Reading side-chain replacements in an antibody Fv against an N-acetyltransferase

The target is an N-acetyltransferase from the Terrabacteria group: MEFIQEENKIYLNDENNHMLAVVTFPKLQDNMVNIDHTFVDPSLRGQGVAGKLMEAAVAYFRSNGLKAKPTCSYAVKWFSEHPEYNDVLM

The starting Fv, numbered sequentially along each chain: VH: QVQLVQSGAEVKKPGSSVKVSCKASGYTSTRYTFSWVRQAPGQGLEWIGGIFPSLDLDNYNAKFQGRVTITVDKSTTTAYMELSSLRSEDTAVYFCARYGYTRGGTMENVWGQGTTVTVSS VL: DIQMTQSPSSLSASVGDRVTITCKASQSIDNKLAWYQQKPGKAPKFLIYAASKLQSGVPDRFSGSGSGTDFTLTISSLQPEDFATYFCQQDHESPLTFGQGTKLEIK

Here is the predicted structure of the unmutated complex.
């Protein structure tokens, strides 16, 4: 799998550079980000791609000492269902 | 043109297994999902599971977990669904569907013709 | 699991009528809803994704709306080829679930 990681988002494109999935986490303040958007293209539904994006985001936050505030509905629900990742929550 | 062609109808005894194939042709995208959906006679649609081969990710309806395996042969662009420990309530038409993007960026959403699986009681 | 409940279960209408079919989710699914058309003996045909986006090749008399828990499929002027069963499907979380279907019959 080739997720592309940038400072404030992690995403997956198809071979034509259409974005198929993304999680965005713009900076709130020093060492803090807001997980404000998730998107998974309908072609990827039911495949767990959104969960894999969240896991990749958590790994990035842990490695960089970042804390996150989830504000998009998917991220809020995902963290409520995965308390093992609460260490990165604000 | 994009087509999905499924294997032929099957008649099975309770307790046996069935493996249905779904061959895709006319695709150029390497990022796509195969999904399997079934429809019992006179009933609605039930999602079985799917696979996104680019990430080697599969996901199943928990109702079928432990009895179903979905795989893809990437070299032939053929998806397979194997359902074991068959029961009479598994009698249904089994559809595969492929979701992906064309070279021009248009979404492809193509379904196979369906495969009738009959589990005789 | 997220339950999808369609209304009505069946409906009779005439060519030219405006038809509305609703789909209610047991919890919020944002805009993660698709609509399908199925004719007897055929595979489902994908009509609408992301609640409101028309699939390529689908006539513009079809439209979708809604967000959260309440969704609507509208056919603005019914054509003879539109008599079929319609299903909604959520793709917000696994397992993906379908509504029970709405059978649209000629009056």
């Amino acid at each position: 799998m080739e997720f592309i990681q940038e400072e404030n988002k992690i995403y997956l494109n198809d071979e034509n550079n259409h974005m198929l999935a993304v999680v965005t986490f713009p900076k709130l303040q020093d060492n803090m980000v807001n997980i404000d958007h998730t998107f998974v293209d309908p072609s990827l539904r039911g495949q767990g791609v959104a969960g894999k994006l969240m896991e990749a985001a958590v790994a990035y936050f842990r490695s960089n000492g970042l804390k996150a505030k989830p504000t998009c509905s998917y991220a809020v629900k995902w963290f409520s269902e995965h308390p093992e990742y609460n260490d990165v929550l604000m | 043109q994009v087509q999905l062609v499924q294997s032929g109808a099957e008649v099975k005894k309770p307790g046996s297994s069935v493996k249905v194939s779904c061959k895709a042709s006319g695709y150029t995208s390497t990022r796509y999902t195969f999904s399997w959906v079934r429809q019992a006679p006179g009933q609605g649609l039930e999602w079985i599971g799917g696979i996104f081969p680019s990430l080697d990710l599969d996901n199943y309806n928990a109702k079928f977990q432990g009895r179903v395996t979905i795989t893809v042969d990437k070299s032939t662009t053929t998806a397979y669904m194997e359902l074991s420990s068959l029961r009479s309530e598994d009698t249904a038409v089994y559809f595969c569907a492929r979701y992906g993007y064309t070279r021009g960026g248009t979404m492809e959403n193509v379904w196979g013709q369906g495969t009738t699986v009959t589990v005789s009681s | 699991d997220i339950q999808m409940t369609q209304s009505p279960s069946s409906l009779s209408a005439s060519v030219g009528d405006r038809v509305t079919i609703t789909c209610k989710a047991s919890q919020s699914i944002d805009n993660k809803l698709a609509w399908y058309q199925q004719k007897p003996g055929k595979a489902p045909k994908f009509l609408i994704y992301a609640a409101s986006k028309l699939q390529s090749g689908v006539p513009d008399r079809f439209s979708g709306s809604g967000s959260g828990t309440d969704f609507t499929l509208t056919i603005s002027s019914l054509q003879p080829e539109d008599f079929a069963t319609y299903f909604c499907q959520q793709d917000h979380e696994s397992p993906l679930t379908f509504g029970q279907g709405t059978k649209l019959e000629i009056k």

All structures and binding effects here are computed, not measured.

Problem: What follows from VH Asp58Thr/VL Asp91Tyr, in CDR-H2 and CDR-L3?

Solution: The predicted effect is negative, so the starting design remains the running best. VH Asp58 has no stable contact, whereas VL Asp91 forms a salt bridge with target Arg45. Losing that charge pair is a plausible cause, but the new design cannot be placed reliably on the target, and the two replacements are not separated.

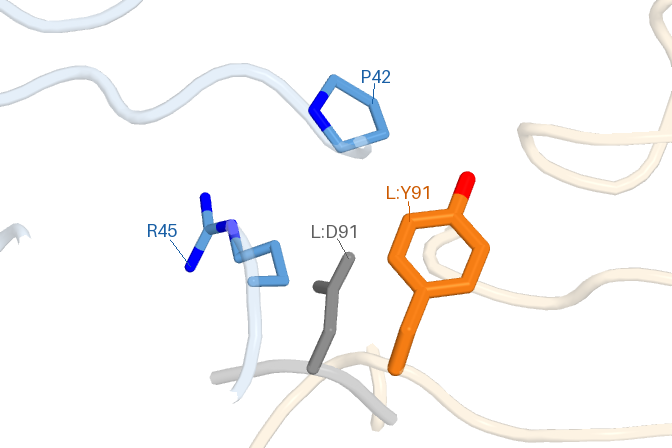
VL Asp91Tyr, with the old side chain in gray, the new one in orange, and target Pro42 and Arg45 in blue. Here and below, any dashes link polar atoms that lie close in one sampled model; a bond that most other predictions lack is treated as absent in the text.

Problem: How does VH Met107Phe, in CDR-H3, affect the design?

Solution: Computed binding goes up sharply, and this becomes the running best. Methionine rests against target Pro42, while phenylalanine covers both Pro42 and Ser43. A flat aromatic ring probably suits the proline better than a flexible chain does. The pose also shifts: VH Arg31 leaves target Asn13 for a salt bridge with Asp41 and a hydrogen bond to His18, so part of the gain may arise there.

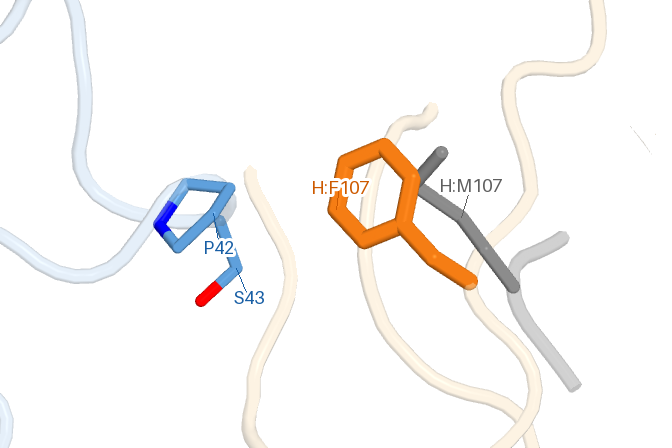
VH Met107Phe beside target Pro42 and Ser43, with the old binder laid onto the new pose.

Problem: What does VL His92Asp do in CDR-L3?

Solution: It is predicted to improve binding and joins VH Phe107 in the running best. Histidine has no lasting partner, but aspartate forms a salt bridge with target Lys77, and that pairing of opposite charges likely explains the gain. The backbone of VL Ser28 also picks up a hydrogen bond to the same lysine.

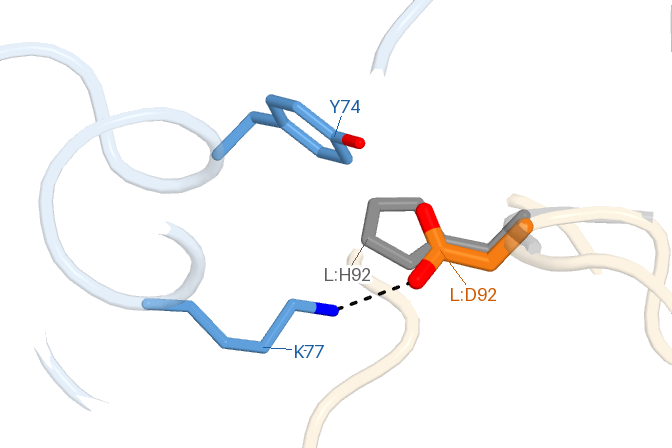
VL His92Asp with target Tyr74 and Lys77.

Problem: How does the design respond to VH Tyr99Phe, in CDR-H3?

Solution: Computed binding goes down, and the tyrosine stays. It lies against target Ser43 and hydrogen bonds to the backbone of Arg45. Phenylalanine touches Arg45 but has no hydroxyl for that bond, which suggests that a purely nonpolar ring is a poor partner for this stretch of backbone.

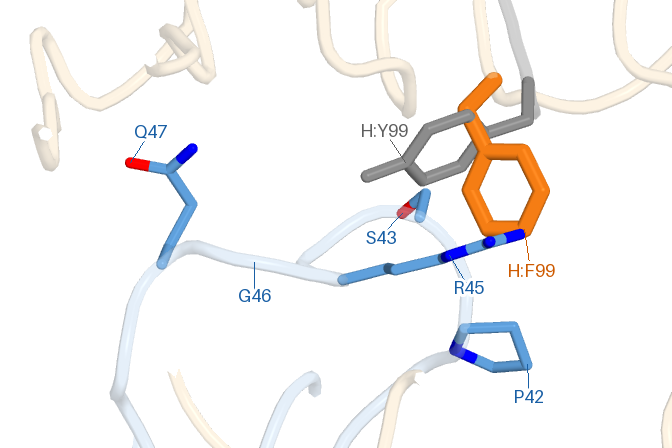
VH Tyr99Phe with target Pro42, Ser43, Arg45, Gly46 and Gln47.

Problem: What comes of VH Phe52Ala/VL Lys32Gln, in CDR-H2 and CDR-L1?

Solution: The pair is predicted to diminish binding greatly and is dropped. VH Phe52 sits against target Leu20, Ser43 and Leu44, whereas alanine only grazes Leu44 and Gln47. VL Gln32 also gives up the lysine's contact with target Arg45. Uncovering the leucine patch is probably costly, though this design cannot apportion the loss.

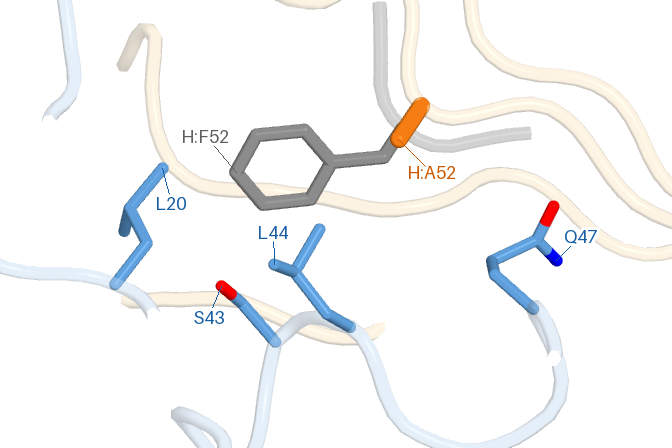
VH Phe52Ala with target Leu20, Ser43, Leu44 and Gln47.

Problem: What happens with VH Phe52Met, in CDR-H2?

Solution: The predicted effect is strongly negative, leaving the running best unchanged. Methionine keeps the contact with target Leu44 but loses Leu20 and Ser43. Since this replacement stands alone, it suggests that being hydrophobic is not enough here, and that the patch needs the breadth of a ring.

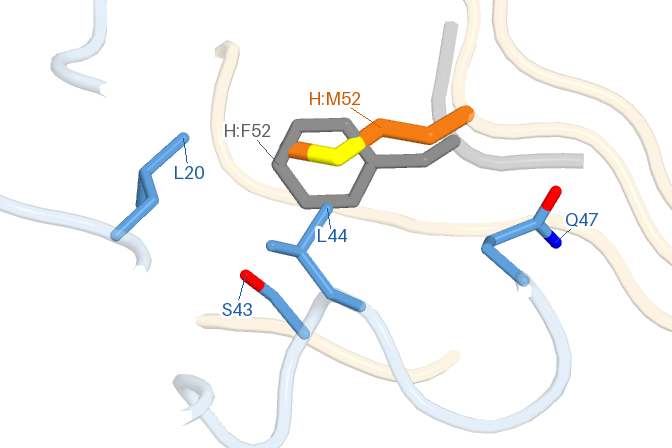
VH Phe52Met with target Leu20, Ser43, Leu44 and Gln47.

Problem: How does VL Ser28Gln, in CDR-L1, fare?

Solution: Computed binding is about the same, and serine is retained. Both residues hydrogen bond to target Lys77 through the binder's backbone, so a longer side chain apparently has little to add.

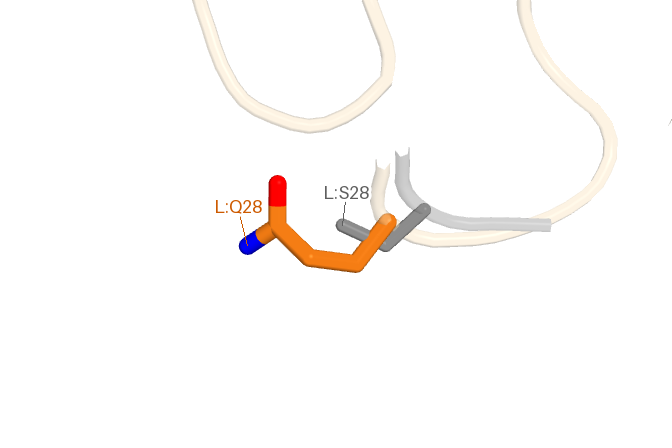
VL Ser28Gln, with no target residue near enough to be drawn.

Problem: What is the effect of VL Glu93Ile, in CDR-L3?

Solution: It is predicted to impair binding and is not kept. Glutamate forms a salt bridge with target Lys77, although it also lies near the like-charged Glu81. Isoleucine removes that repulsion and still touches Lys77, but cannot pair with its charge. The bridge seems worth more than the repulsion costs, though VH Arg31 also loses its hold on target His18.

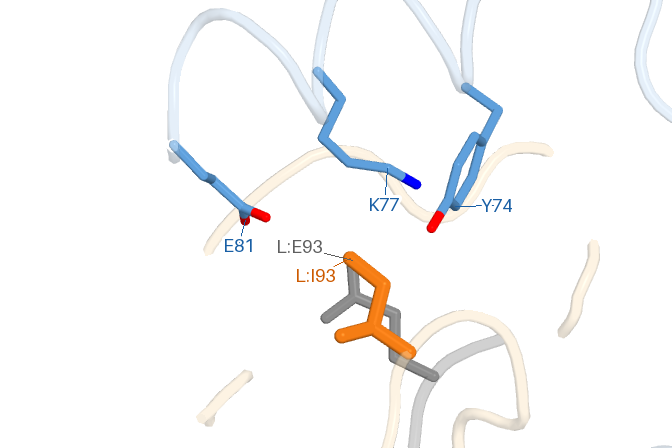
VL Glu93Ile with target Tyr74, Lys77 and Glu81.

Problem: Where does VH Phe52Met/VL Gln27Tyr, in CDR-H2 and CDR-L1, take the design?

Solution: Computed binding goes down steeply, and neither replacement is carried forward. VH Met52 again holds only target Leu44. VL Tyr27 trades the glutamine's hydrogen bond to target Glu81 for contact with Lys77. The methionine alone already gives a large predicted loss, so the tyrosine evidently fails to rescue it, and its own effect is unclear.

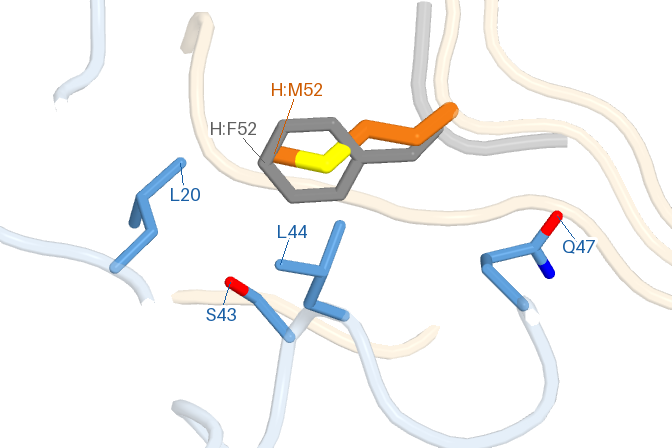
VH Phe52Met beside target Leu20, Ser43, Leu44 and Gln47.

Problem: What does VH Tyr101Met do in CDR-H3?

Solution: It is predicted to impair binding severely, so tyrosine remains. Tyrosine both leans on target Asp41 and hydrogen bonds to it, while methionine finds no stable contact. Target Arg45 also loses its backbone hydrogen bond with VH Tyr99 and its contact with VL Lys32. The ring and hydroxyl may therefore help seat this whole target loop.

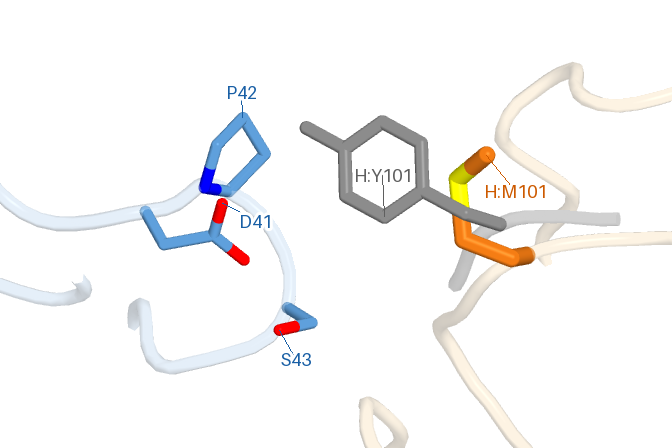
VH Tyr101Met with target Asp41, Pro42 and Ser43.

Problem: How does VH Phe52Tyr/VH Tyr99Ser, in CDR-H2 and CDR-H3, compare with the running best?

Solution: The predicted effect is roughly neutral, and the running best stands. VH Tyr52 keeps a ring against target Ser43 and Leu44, reaching Gln47 in place of Leu20. VH Ser99 only brushes target Ser43 and lacks the bond to the Arg45 backbone, while the VH Asp58 backbone gains one to target Gln47. Each replacement may be tolerated, or a gain from one may mask a loss from the other.

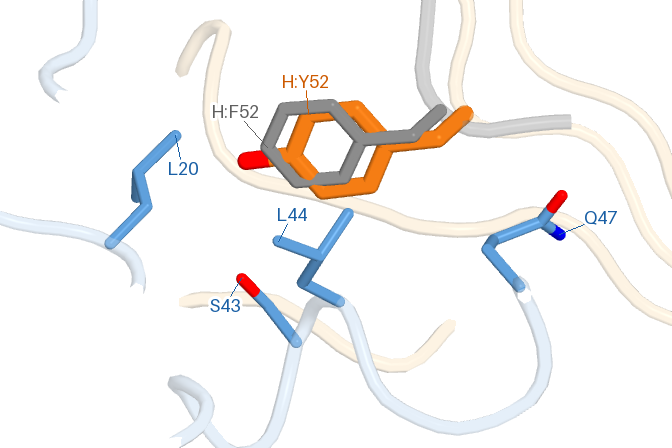
VH Phe52Tyr with target Leu20, Ser43, Leu44 and Gln47.

Problem: What follows from VL Ser28Arg, in CDR-L1?

Solution: Predicted binding hardly moves, and serine stays. The backbone hydrogen bond to target Lys77 persists even with a long, positive side chain. As with glutamine, the contact appears indifferent to which side chain is attached.

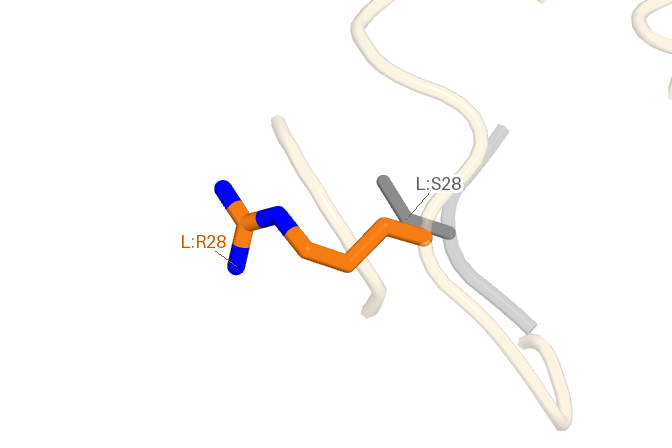
VL Ser28Arg, with no target residue within drawing distance.

Problem: What comes of VH Tyr99Asn/VL Leu96Gln, in CDR-H3 and CDR-L3?

Solution: Computed binding stays about level, and the pair is not adopted. VH Asn99 gives up the tyrosine's bond to the target Arg45 backbone and scarcely reaches Ser43. VL Gln96 keeps the leucine's contact with target Gly46 and adds a hydrogen bond to its backbone, while VH Asn59 loses its own bond there. These changes may cancel, or a small polar residue may suit VH position 99 better than phenylalanine does.

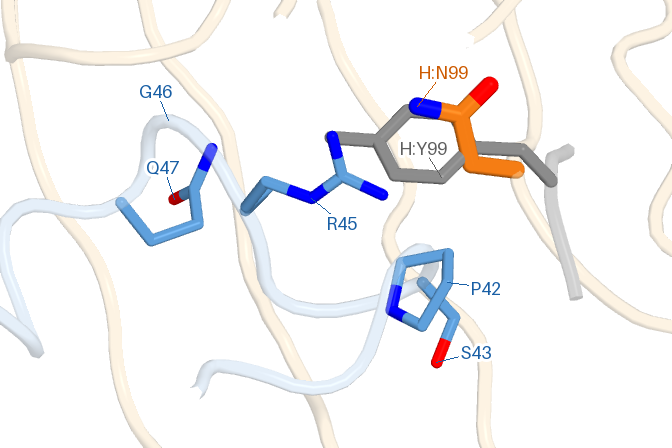
VH Tyr99Asn with target Pro42, Ser43, Arg45, Gly46 and Gln47.

Problem: How does VL Asp91Tyr, in CDR-L3, fare on its own?

Solution: It is predicted to diminish binding, and aspartate is retained. Tyrosine still lies against target Arg45 and hydrogen bonds to it, but a neutral partner probably cannot make up for the salt bridge. VH Tyr99 also loses its bond to the target Arg45 backbone, and both it and VH Tyr101 come away from target Ser43.

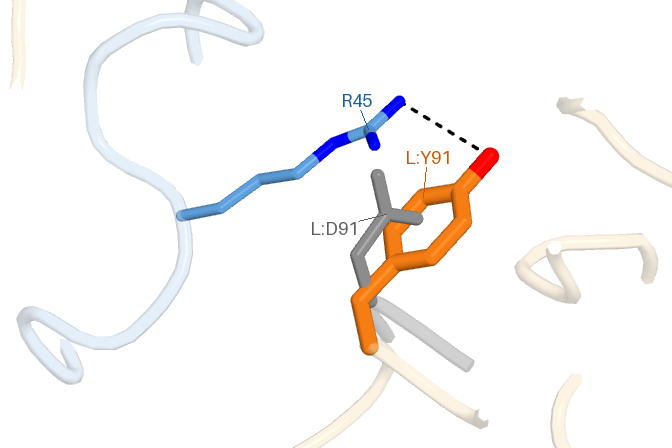
VL Asp91Tyr with target Arg45.

Problem: What happens with VL Asp91Lys at the same position?

Solution: The predicted effect is large and negative, so the running best holds. No reliable pose emerges, and the lysine's contacts cannot be read. A likely reason for the loss is that a positive charge now stands where aspartate pairs with target Arg45, turning attraction into repulsion.

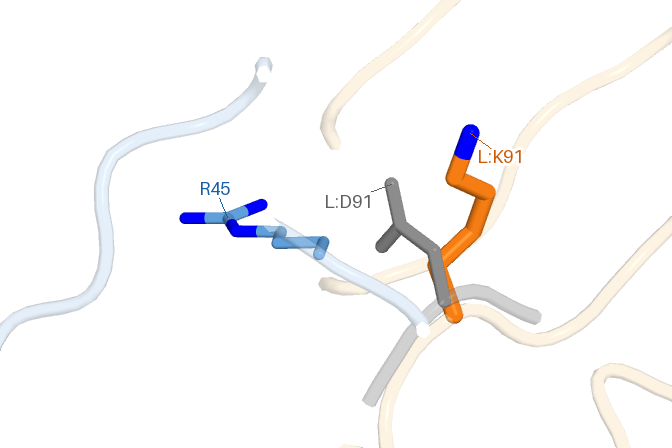
VL Asp91Lys with target Arg45, the variant laid onto the earlier design's pose.

Problem: What is the effect of VH Asn109Glu/VL Asp30Leu, in CDR-H3 and CDR-L1?

Solution: The pair is predicted to boost binding, and both replacements enter the running best. Neither old residue has a stable contact in the preceding running best. VH Glu109 now forms a salt bridge with target Arg45, and VL Leu30 settles against target Ser73, Tyr74 and Lys77, though the VL Ser28 backbone bond is lost. Both the charge pairing and the nonpolar cover on the helix could help, and neither can be credited alone.

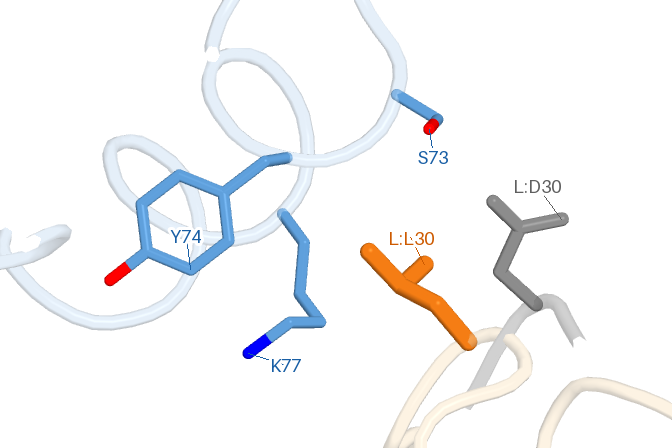
VL Asp30Leu with target Ser73, Tyr74 and Lys77.

Problem: How does the design respond to VL Leu30Asp/VL Lys32Ile, both in CDR-L1?

Solution: Computed binding goes down, and the pair is set aside. VL Asp30 hydrogen bonds to target Ser73 and still touches Lys77, but loses the leucine's contact with Tyr74. VL Ile32 rests on that tyrosine, which the lysine only skims. VH Tyr99 also loses its target Ser43 contact and its bond to the Arg45 backbone. The result fits a preference for leucine at VL position 30 without isolating it.

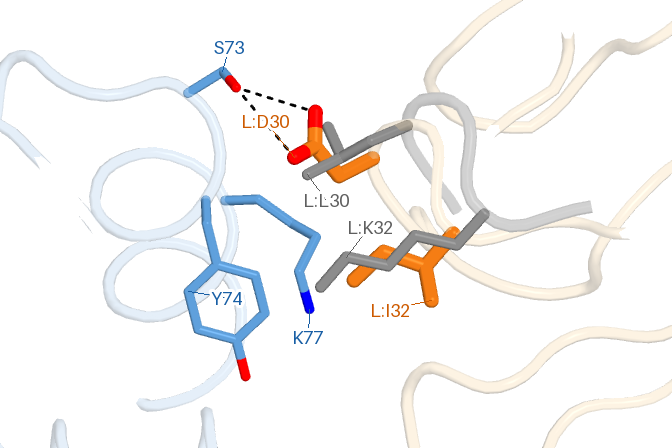
VL Leu30Asp/VL Lys32Ile with target Ser73, Tyr74 and Lys77.

Problem: What does VH Arg31His do in CDR-H1?

Solution: The predicted effect is negative, and arginine stays. Both side chains touch target Leu20, but histidine exchanges the salt bridge with Asp41 for contact and a hydrogen bond with Asp14. Being shorter and mostly uncharged, it probably cannot match the arginine's charge pairing.

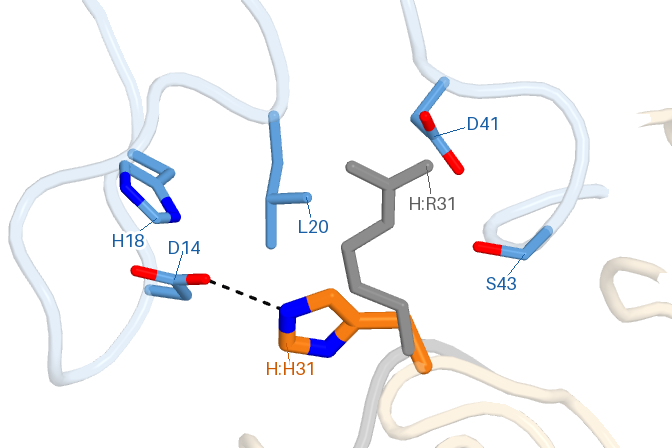
VH Arg31His with target Asp14, His18, Leu20, Asp41 and Ser43.

The best design overall carries VH Met107Phe/VH Asn109Glu/VL Asp30Leu/VL His92Asp. Its predicted binding is far better than that of the starting design, and its interface is modelled with confidence.

Its sequence: VH: QVQLVQSGAEVKKPGSSVKVSCKASGYTSTRYTFSWVRQAPGQGLEWIGGIFPSLDLDNYNAKFQGRVTITVDKSTTTAYMELSSLRSEDTAVYFCARYGYTRGGTFEEVWGQGTTVTVSS VL: DIQMTQSPSSLSASVGDRVTITCKASQSILNKLAWYQQKPGKAPKFLIYAASKLQSGVPDRFSGSGSGTDFTLTISSLQPEDFATYFCQQDDESPLTFGQGTKLEIK

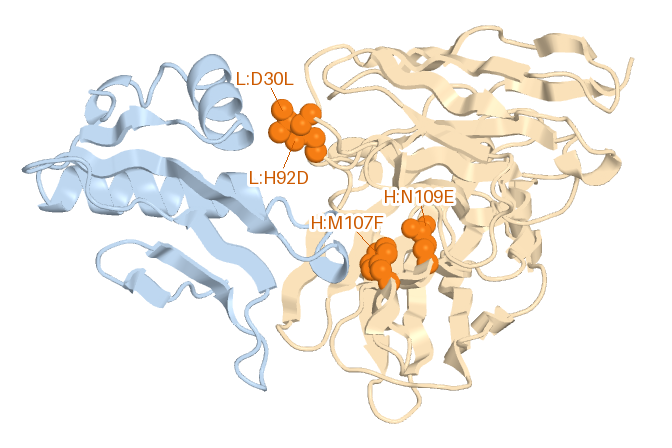
The whole final complex, with the target in pale blue, the binder in pale orange, and the side chains that differ from the start as orange spheres.

The predictions favor a binder that surrounds the target loop from Asp41 to Gln47 with aromatic side chains: phenylalanine at VH 107 against target Pro42, a ring at VH 52 against target Leu44 and its neighbors, and tyrosine at VH 101 bonded to target Asp41. At VH 99 they prefer tyrosine to phenylalanine, while serine and asparagine hold level in designs that carry a second replacement.

They also favor matched charges: arginine at VH 31 for target Asp41, aspartate at VL 91 for target Arg45, and acidic residues at VL 92 and 93 for target Lys77. Glutamate at VH 109, facing target Arg45, and leucine at VL 30, on the target helix, are favored as a pair. VL 28 accepts glutamine or arginine with little predicted change.

The computed results argue against alanine or methionine in place of the ring at VH 52, methionine at VH 101, and trading a salt bridge for a neutral contact. They weigh especially heavily against a positive charge at VL 91, opposite target Arg45.